# Changing a nanobody against a DUF3892 domain

The target was a bacterial DUF3892 domain-containing protein.

Target sequence: MPQQIFCINRIDHTSPHYRITHVGWPGKKIPAAQAIRNIEQKLESYFVKPPGASHFVDVIVKYREGRPYLTTEADGDKQDNLLSLPECP

Starting nanobody, numbered sequentially like the target: QVQLQESGGGLVQAGGSLRLSCAASGYTSSIQYMGWYRQAPGKEREFVAAILREGIIYYADSVKGRFTISRDNAKNTVYLQMNSLKPEDTAVYYCAAFGYYEGWRYYWGQGTQVTVSS

Here is the predicted structure of the unmutated complex.
Amino acid sequence: MPQQIFCINRIDHTSPHYRITHVGWPGKKIPAAQAIRNIEQKLESYFVKPPGASHFVDVIVKYREGRPYLTTEADGDKQDNLLSLPECP
Amino acid sequence: QVQLQESGGGLVQAGGSLRLSCAASGYTSSIQYMGWYRQAPGKEREFVAAILREGIIYYADSVKGRFTISRDNAKNTVYLQMNSLKPEDTAVYYCAAFGYYEGWRYYWGQGTQVTVSS
Repeated sequence: MPQQIFCINRIDHTSPHYRITHVGWPGKKIPAAQAIRNIEQKLESYFVKPPGASHFVDVIVKYREGRPYLTTEADGDKQDNLLSLPECP
Repeated sequence: QVQLQESGGGLVQAGGSLRLSCAASGYTSSIQYMGWYRQAPGKEREFVAAILREGIIYYADSVKGRFTISRDNAKNTVYLQMNSLKPEDTAVYYCAAFGYYEGWRYYWGQGTQVTVSS
């Protein structure tokens, strides 16, 4: 069953890349690596609800220099809705 | 902005019941979910229960079957019915809301004390 993500944790860098370390929802937070494994093994899927939208945006796994990362930047999406979420409490 | 006001805390004997209320005011149309966290002395704040705008409910394993979260949309109020209370439920209970106002935000109430005596 799909799970909405409400929050993230991340490492703040001066480099061109932010890095998500955790994703979460009420009462639970999992490492990004676990979320990636869940997506790739088809065990769970995740989504984000953009502000004011009537639709959801899927969280996908992309690869950069052979390393996986979570994003909502599917085909041509200019804004990553995952990075706009607050820190998990 | 969203303001949260808790009420209903107090002292109760083990096995007893309490009902907490949390009224939201301000820009409440932006709230996506409301819920409860608690913090016992010397421990980290922990999740208790949440109810989403669309009616989906989450519970911590430690309270499942004993606590019930519910909502009155006309009053922008959530309730936590706490039954079969145990001494380990003793904590400050905080109302929380998650919503969008110039970015996604968590809002917190001031907390209400619940004390369960053996």

Every structure and outcome here reflects a computer model's view of the interface, and none was measured in a lab.

## 1. Tyr58Ile, Phe98Trp and Trp104Arg

This variant underperformed heavily in silico against the starting nanobody, which remained the template, meaning the best design so far. No reliable binding pose emerged. In the template, Tyr58 of CDR2 hydrogen-bonded to target Gln3 and rested on target Pro26. In CDR3, Phe98 lay against target Phe6 and Pro86, and Trp104 against target Pro51, Leu85 and Pro86. Extra bulk or a new charge could have disturbed these nonpolar contacts, but no single change could be blamed.

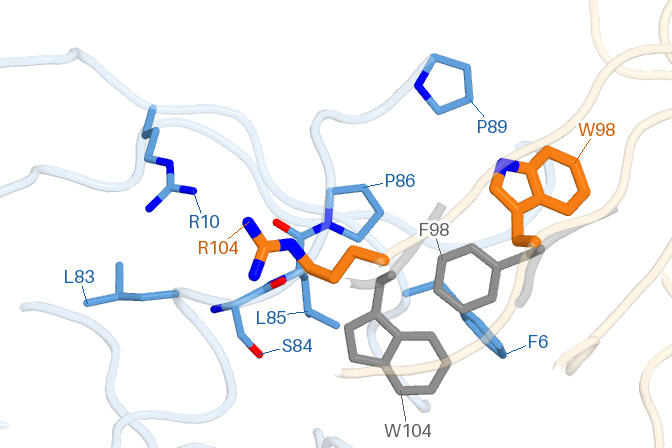
Trp104Arg and Phe98Trp, laid onto the template's pose near target Phe6, Leu85 and Pro86, with old side chains gray, new ones orange and target residues blue. Only one of the repeated predictions is pictured each time, with dashes for its possible hydrogen bonds; the discussion ignores those that don't recur across predictions.

## 2. Arg53Trp, Tyr58His and Phe98Leu

These changes came out ahead in the prediction and were carried into the template. Binder His58 kept the tyrosine's contact with target Pro26 but gave up the hydrogen bond to target Gln3. Leu98 covered target Phe6 and Pro86 as phenylalanine had, while CDR2 position 53 made no consistent contact as either arginine or tryptophan. Smaller side chains may have fitted more comfortably, though the contacts did not reveal the source of the gain.

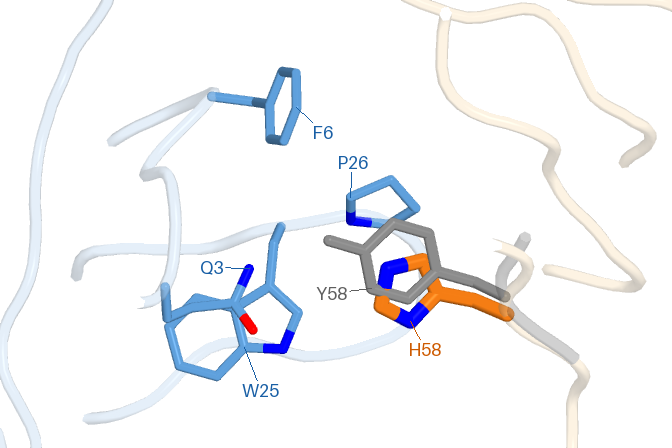
Tyr58His beside target Gln3, Phe6, Trp25 and Pro26.

## 3. Tyr33Trp and Leu98Ile

The pair was predicted to be deleterious and was dropped. Trp33, in CDR1, still met target Phe6 and Pro26, and Ile98 still met target Phe6 and Pro86. With the partners unchanged, shape was a possible cause: tryptophan is larger than tyrosine, and isoleucine branches closer to the backbone than leucine.

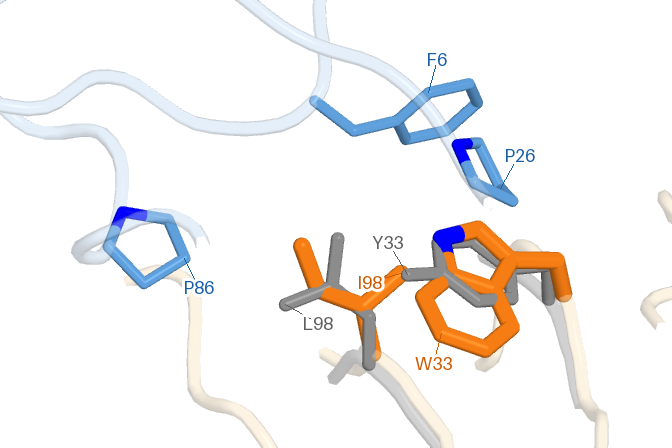
Tyr33Trp and Leu98Ile with target Phe6, Pro26 and Pro86.

## 4. Tyr33Arg

On its own, Tyr33Arg put the design far behind in the prediction. The binder's tyrosine had sat against target Phe6 and Pro26, and with arginine the model could not settle on a pose. Aromatic rings pair well with both phenylalanine and proline, so a flexible, charged side chain was probably a poor substitute. Tyr33 stayed.

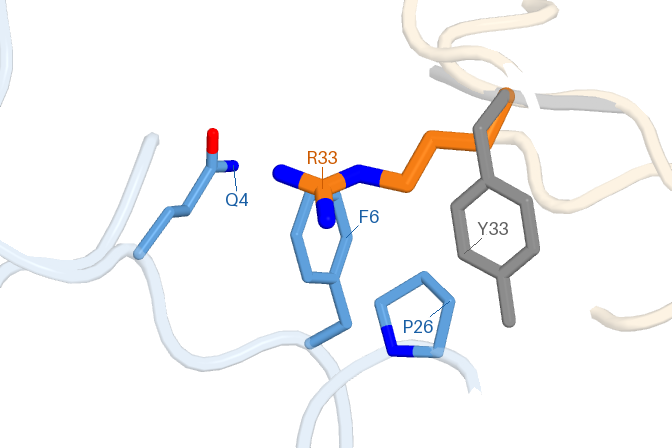
Tyr33Arg, laid onto the template's pose near target Gln4, Phe6 and Pro26.

## 5. Tyr33Leu, Tyr100Lys and Tyr106Ile

Together these were predicted to be strongly deleterious, and the template stood. Each removed a binder ring that had lain against a target proline: Tyr33 against Pro26 as well as Phe6, CDR3 Tyr100 against Pro51, and CDR3 Tyr106 against Pro86 and Pro89. The variant had no dependable pose, so it could not show which of those rings mattered.

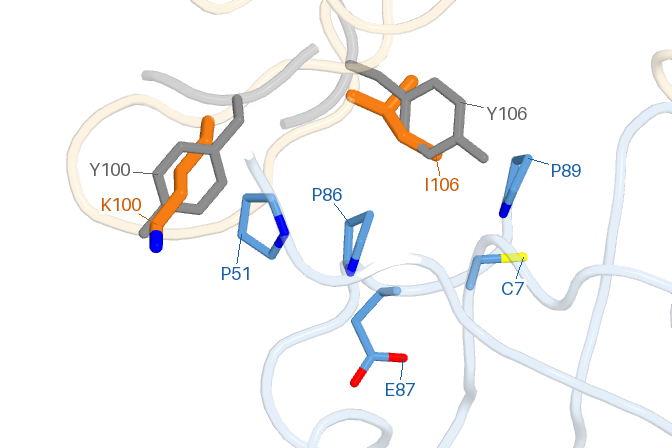
Tyr106Ile and Tyr100Lys with target Cys7, Pro51, Pro86 and Pro89.

## 6. Ser30Asp, Tyr33His and Met34Glu

This CDR1 variant outperformed the template in silico and replaced it. Asp30 formed a salt bridge with target Lys49, where serine had made no consistent contact. His33 kept a flat ring against target Phe6 and Pro26, and the unchanged binder Gln32 gained a hydrogen bond to target Gln4. Position 34 had no lasting target contact before or after. The added polar pairings and the more compact ring were all plausible contributors.

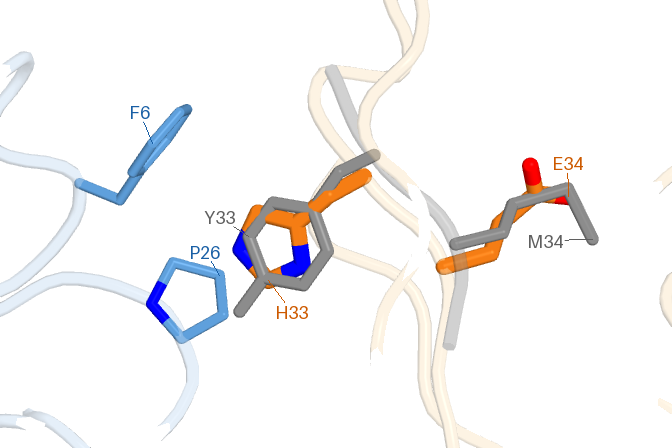
Tyr33His and Met34Glu with target Phe6 and Pro26.

## 7. His58Ile, Trp104Phe and Arg105Leu

The prediction placed this combination well behind the template, and it was discarded. Binder Ile58 only grazed target Pro26, on which histidine had rested. Phe104 kept target Pro51 and Pro86 but traded the tryptophan's contact with target Lys49 for one with target Leu85. CDR3 position 105 remained at the fringe of target Pro86, and the salt bridge from binder Asp30 disappeared. Either the looser fit at 58 or the retreat from Lys49 could have contributed.

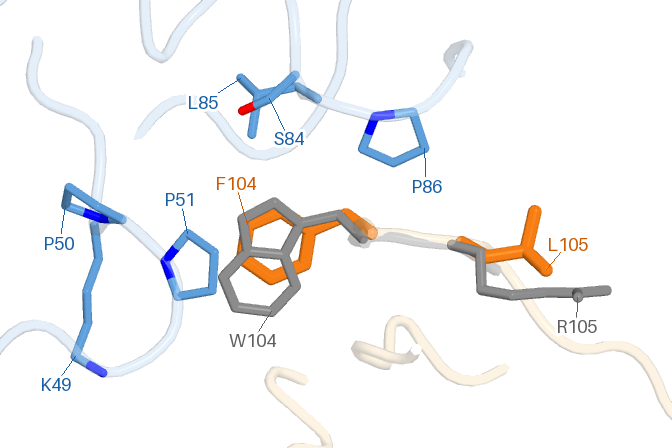
Trp104Phe and Arg105Leu near target Lys49, Pro51, Leu85 and Pro86.

## 8. Leu52Gln and Glu102Arg

Predicted to be beneficial, both changes joined the template. Binder Gln52, in CDR2, lay against target Phe6 just as leucine had, so this edge of the nonpolar patch apparently accepted a polar side chain. CDR3 position 102 had no regular target contact with either charge. The contacts left the improvement unexplained.

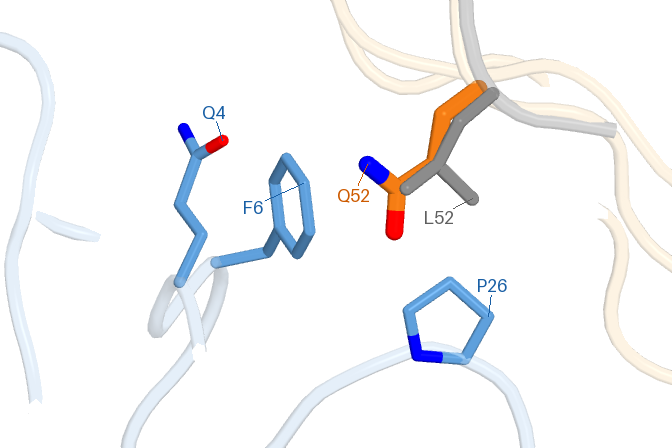
Leu52Gln beside target Gln4, Phe6 and Pro26.

## 9. Tyr100Gly

Tyr100Gly was roughly neutral in the prediction, so the tyrosine was retained. Glycine lost the contact with target Pro51, and binder Gln32 lost its hydrogen bond to target Gln4. Meanwhile, binder Trp104 gained contacts with target Lys49 and Pro50, including a hydrogen bond to the Lys49 backbone. That may have offset the losses; in any case, the ring at 100 appeared dispensable.

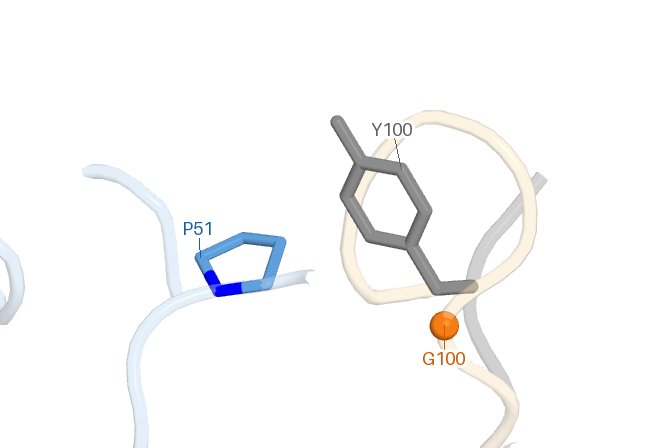
Tyr100Gly next to target Pro51.

## 10. His33Tyr, Gln52Ser and Leu98Phe

This variant underperformed by a wide margin in silico and was set aside. All three binder positions had touched target Phe6, with His33 also on target Pro26 and Leu98 on target Pro86. After the changes, no trustworthy pose was found. Tyr33 and Phe98 had both been accommodated in the starting nanobody, so suspicion fell on the short Ser52 or on the combination in its new surroundings.

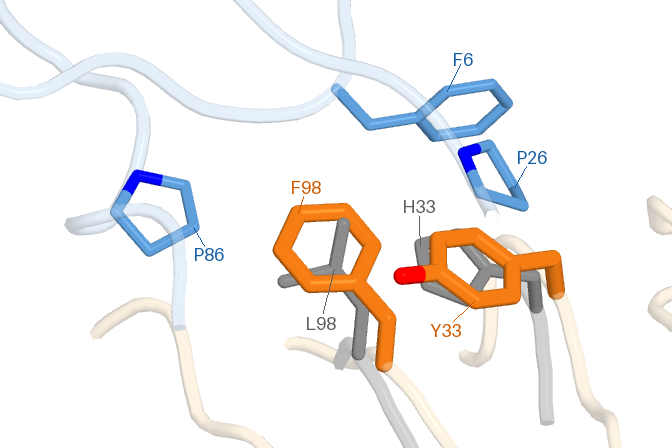
His33Tyr and Leu98Phe with target Phe6, Pro26 and Pro86.

## 11. Glu54Asp

With Glu54Asp alone, the design came out ahead in the prediction and became the template. The CDR2 glutamate had only brushed target Gln4 and Phe56, and aspartate made no consistent contact. The new interactions came from its neighbor, binder Trp53, which hydrogen-bonded to target Gln4 and settled against target Lys49 and Phe56. Shortening the acid by one carbon may have cleared room for the tryptophan or shifted the loop. A residue can evidently matter through the way it positions another.

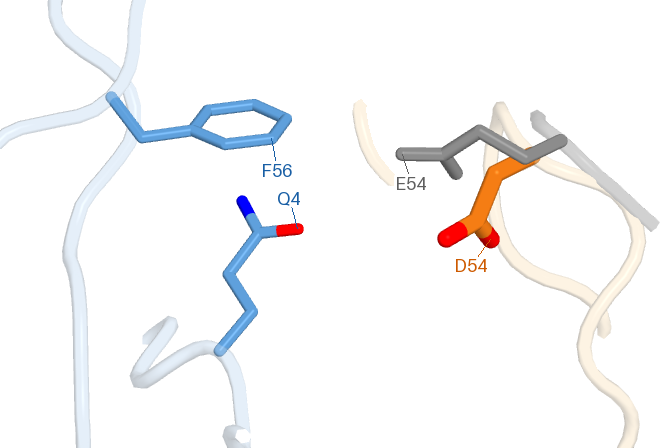
Glu54Asp near target Gln4 and Phe56.

## 12. His58Tyr, Leu98Phe and Tyr106Leu

These changes were predicted to be highly deleterious and were not kept. Binder Tyr58 regained its hydrogen bond to target Gln3 and touched target Trp25 and Pro26, while Phe98 still met target Phe6 and Pro86. Leu106, however, lost the tyrosine's hold on target Pro86 and Pro89, and framework Tyr37 and Trp108 also came away from Pro89. This suggested that Tyr106 helped seat the end of the target chain, although the change was not tested alone.

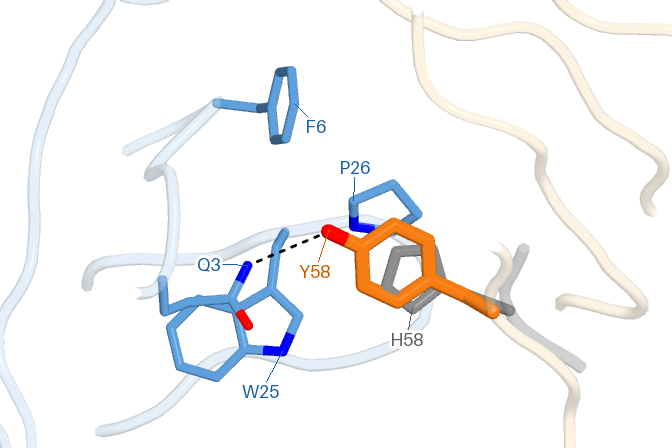
His58Tyr beside target Gln3, Phe6, Trp25 and Pro26.

## 13. Ala50Tyr, His58Glu and Leu98Val

The variant fell far behind in the prediction, leaving the template in place. CDR2 residues Ala50 and His58 had both touched target Pro26, and Leu98 had spanned target Phe6 and Pro86. No convincing pose remained to inspect. Tyrosine might have crowded the proline, glutamate offered it a charge in place of a ring, and valine might have been too short.

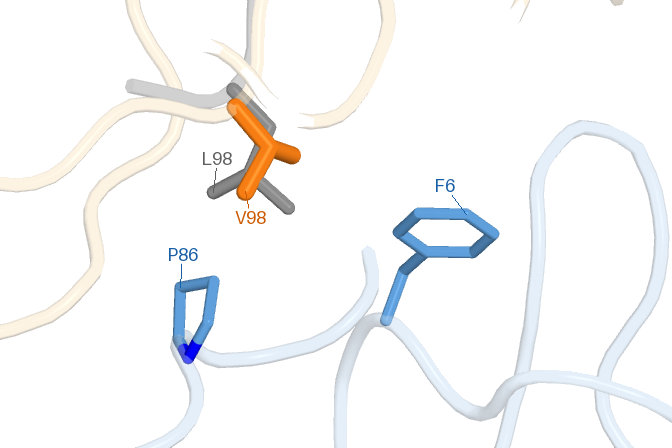
Leu98Val with target Phe6 and Pro86.

## 14. Tyr100Phe

In silico, Tyr100Phe performed about as well as the template, which was kept. Binder Phe100 rested on target Pro51 just as tyrosine had. The hydroxyl seemed to add little, as expected at a position where even glycine had been tolerated.

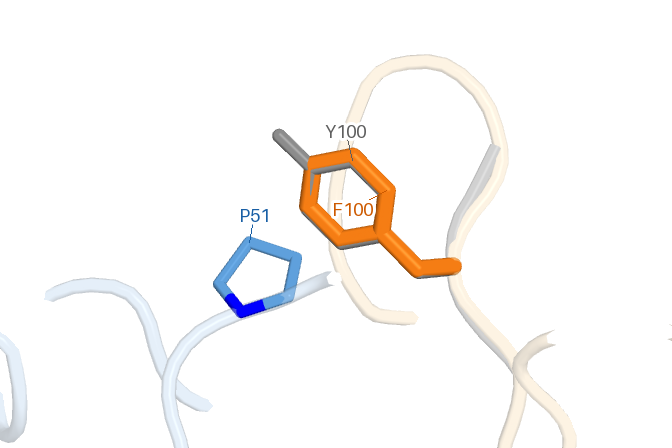
Tyr100Phe next to target Pro51.

## 15. Tyr100Lys

This change was predicted to be about neutral and was not adopted. Lys100 lay along target Pro51 and Gly52. Binder Trp104 again gained contacts with target Lys49 and Pro50 and a hydrogen bond to the Lys49 backbone, but it left target Leu85, while binder Trp53 left Lys49. Position 100 thus accepted a charge, which pointed to Tyr33Leu or Tyr106Ile as the likelier trouble in variant 5, though the template had since changed.

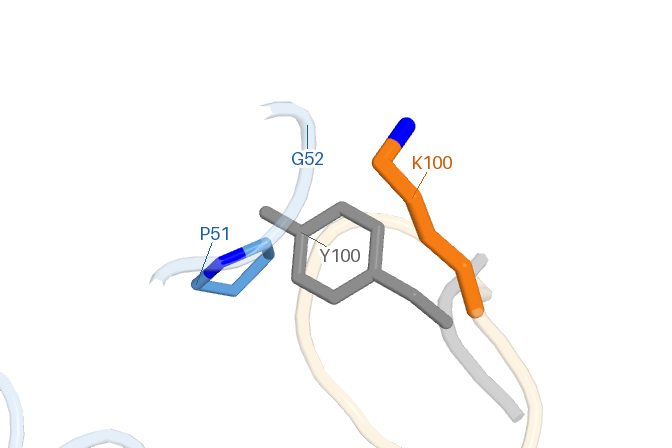
Tyr100Lys beside target Pro51 and Gly52.

## 16. Trp104Phe

Trp104Phe came out roughly level in the prediction, and tryptophan stayed. The smaller ring covered the same target residues, Pro51, Leu85 and Pro86, and binder Gln32 gained a hydrogen bond to the backbone of target Lys49. Either aromatic side chain appeared adequate, making this change an unlikely sole cause of the drop in variant 7.

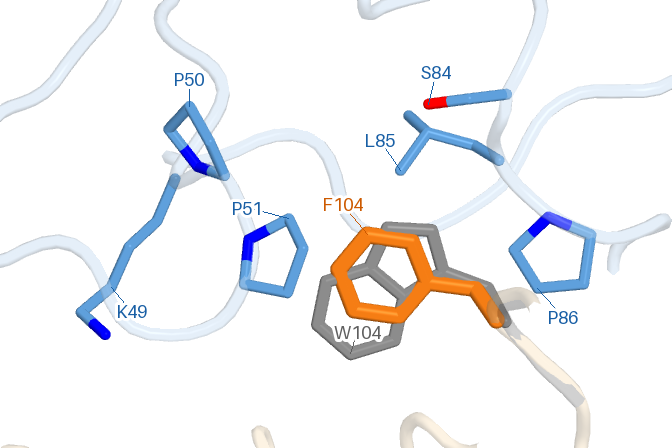
Trp104Phe among target Lys49, Pro50, Pro51, Leu85 and Pro86.

## 17. Ala50Leu

The Ala50Leu variant underperformed sharply in silico and was rejected. Binder Leu50 still touched target Pro26, so the loss did not come from a missing partner. More likely, the space beside the proline suited a methyl group and little more. Crowding would also fit the result for the Tyr50 combination in variant 13.

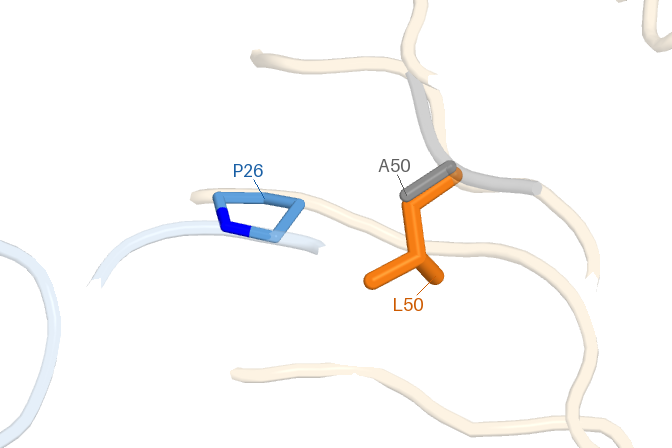
Ala50Leu against target Pro26.

## 18. Asp30Asn, Gln52Gly and Leu98Arg

The prediction rated this set severely deleterious, so the template was unchanged. The model found no credible pose. In the template, binder Asp30 no longer formed its salt bridge and only skimmed target Gly52. The other changes looked more disruptive: glycine removed the binder side chain that had met target Phe6, and Arg98 brought a charge to the nonpolar site formed by target Phe6 and Pro86.

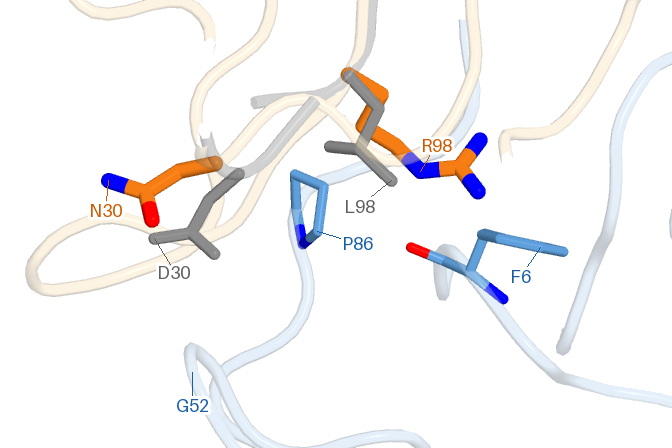
Leu98Arg and Asp30Asn, laid onto the template's pose near target Phe6, Gly52 and Pro86.

## 19. Asp30Ser and Gln32Gly

This pair neither outperformed nor underperformed appreciably in silico, and it was not carried forward. Binder Ser30 brushed target Pro51 and Gly52, remaining as peripheral as aspartate had been. Gly32 lost the glutamine's hydrogen bond to target Gln4 and most of its contact with target Phe6. Neither original side chain seemed essential in this template.

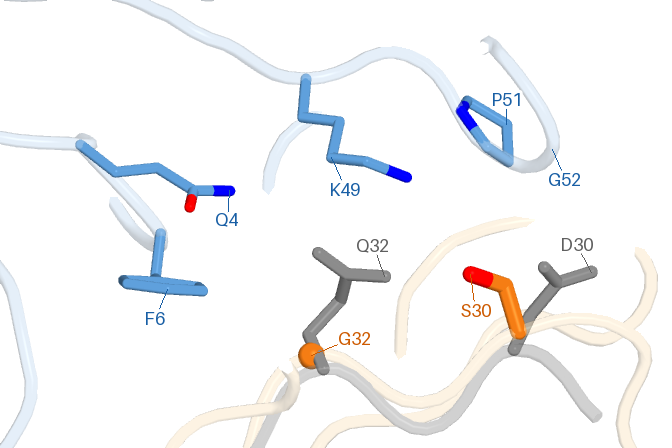
Gln32Gly and Asp30Ser near target Gln4, Phe6, Lys49, Pro51 and Gly52.

## What the predictions favor for this target

The best design overall was variant 11, which came out far ahead of the starting nanobody and had a confidently predicted interface. It carried Ser30Asp, Tyr33His, Met34Glu, Leu52Gln, Arg53Trp, Glu54Asp, Tyr58His, Phe98Leu and Glu102Arg.

Final sequence: QVQLQESGGGLVQAGGSLRLSCAASGYTSDIQHEGWYRQAPGKEREFVAAIQWDGIIHYADSVKGRFTISRDNAKNTVYLQMNSLKPEDTAVYYCAALGYYRGWRYYWGQGTQVTVSS

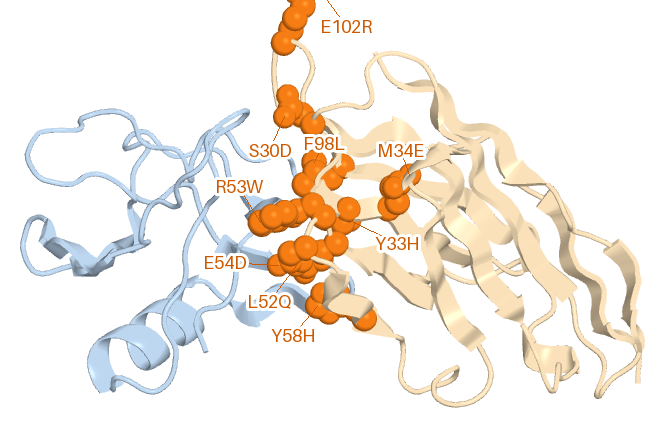
The whole final complex, with the target pale blue, the binder pale orange and side chains that differ from the start shown as orange spheres.

The predictions favored closely fitted rings and modest nonpolar side chains on a surface rich in proline. Around target Phe6 and Pro26, that meant a ring at binder position 33, alanine at 50 and leucine at 98, supported by Gln52, His58 and framework Phe47. The histidines, Leu98 and Gln52 all arrived in combinations, so their individual merits remained uncertain.

Target Pro51, Leu85 and Pro86 suited an aromatic residue at binder 104, either tryptophan or phenylalanine. Binder Tyr106 lay on target Pro86 and Pro89, with Tyr37 and Trp108 joining it at Pro89. The shorter acid at binder 54 was favored, apparently because it let Trp53 reach target Gln4, Lys49 and Phe56. Binder position 100 accepted varied chemistry, and 30 and 32 tolerated smaller side chains.

The clearest things to avoid, each predicted to be very costly on its own, were arginine at binder 33 and leucine at 50. Evidence from combinations also argued against aliphatic replacements for His58 or Tyr106, very short side chains at 52, and charged, very bulky or beta-branched residues at 98.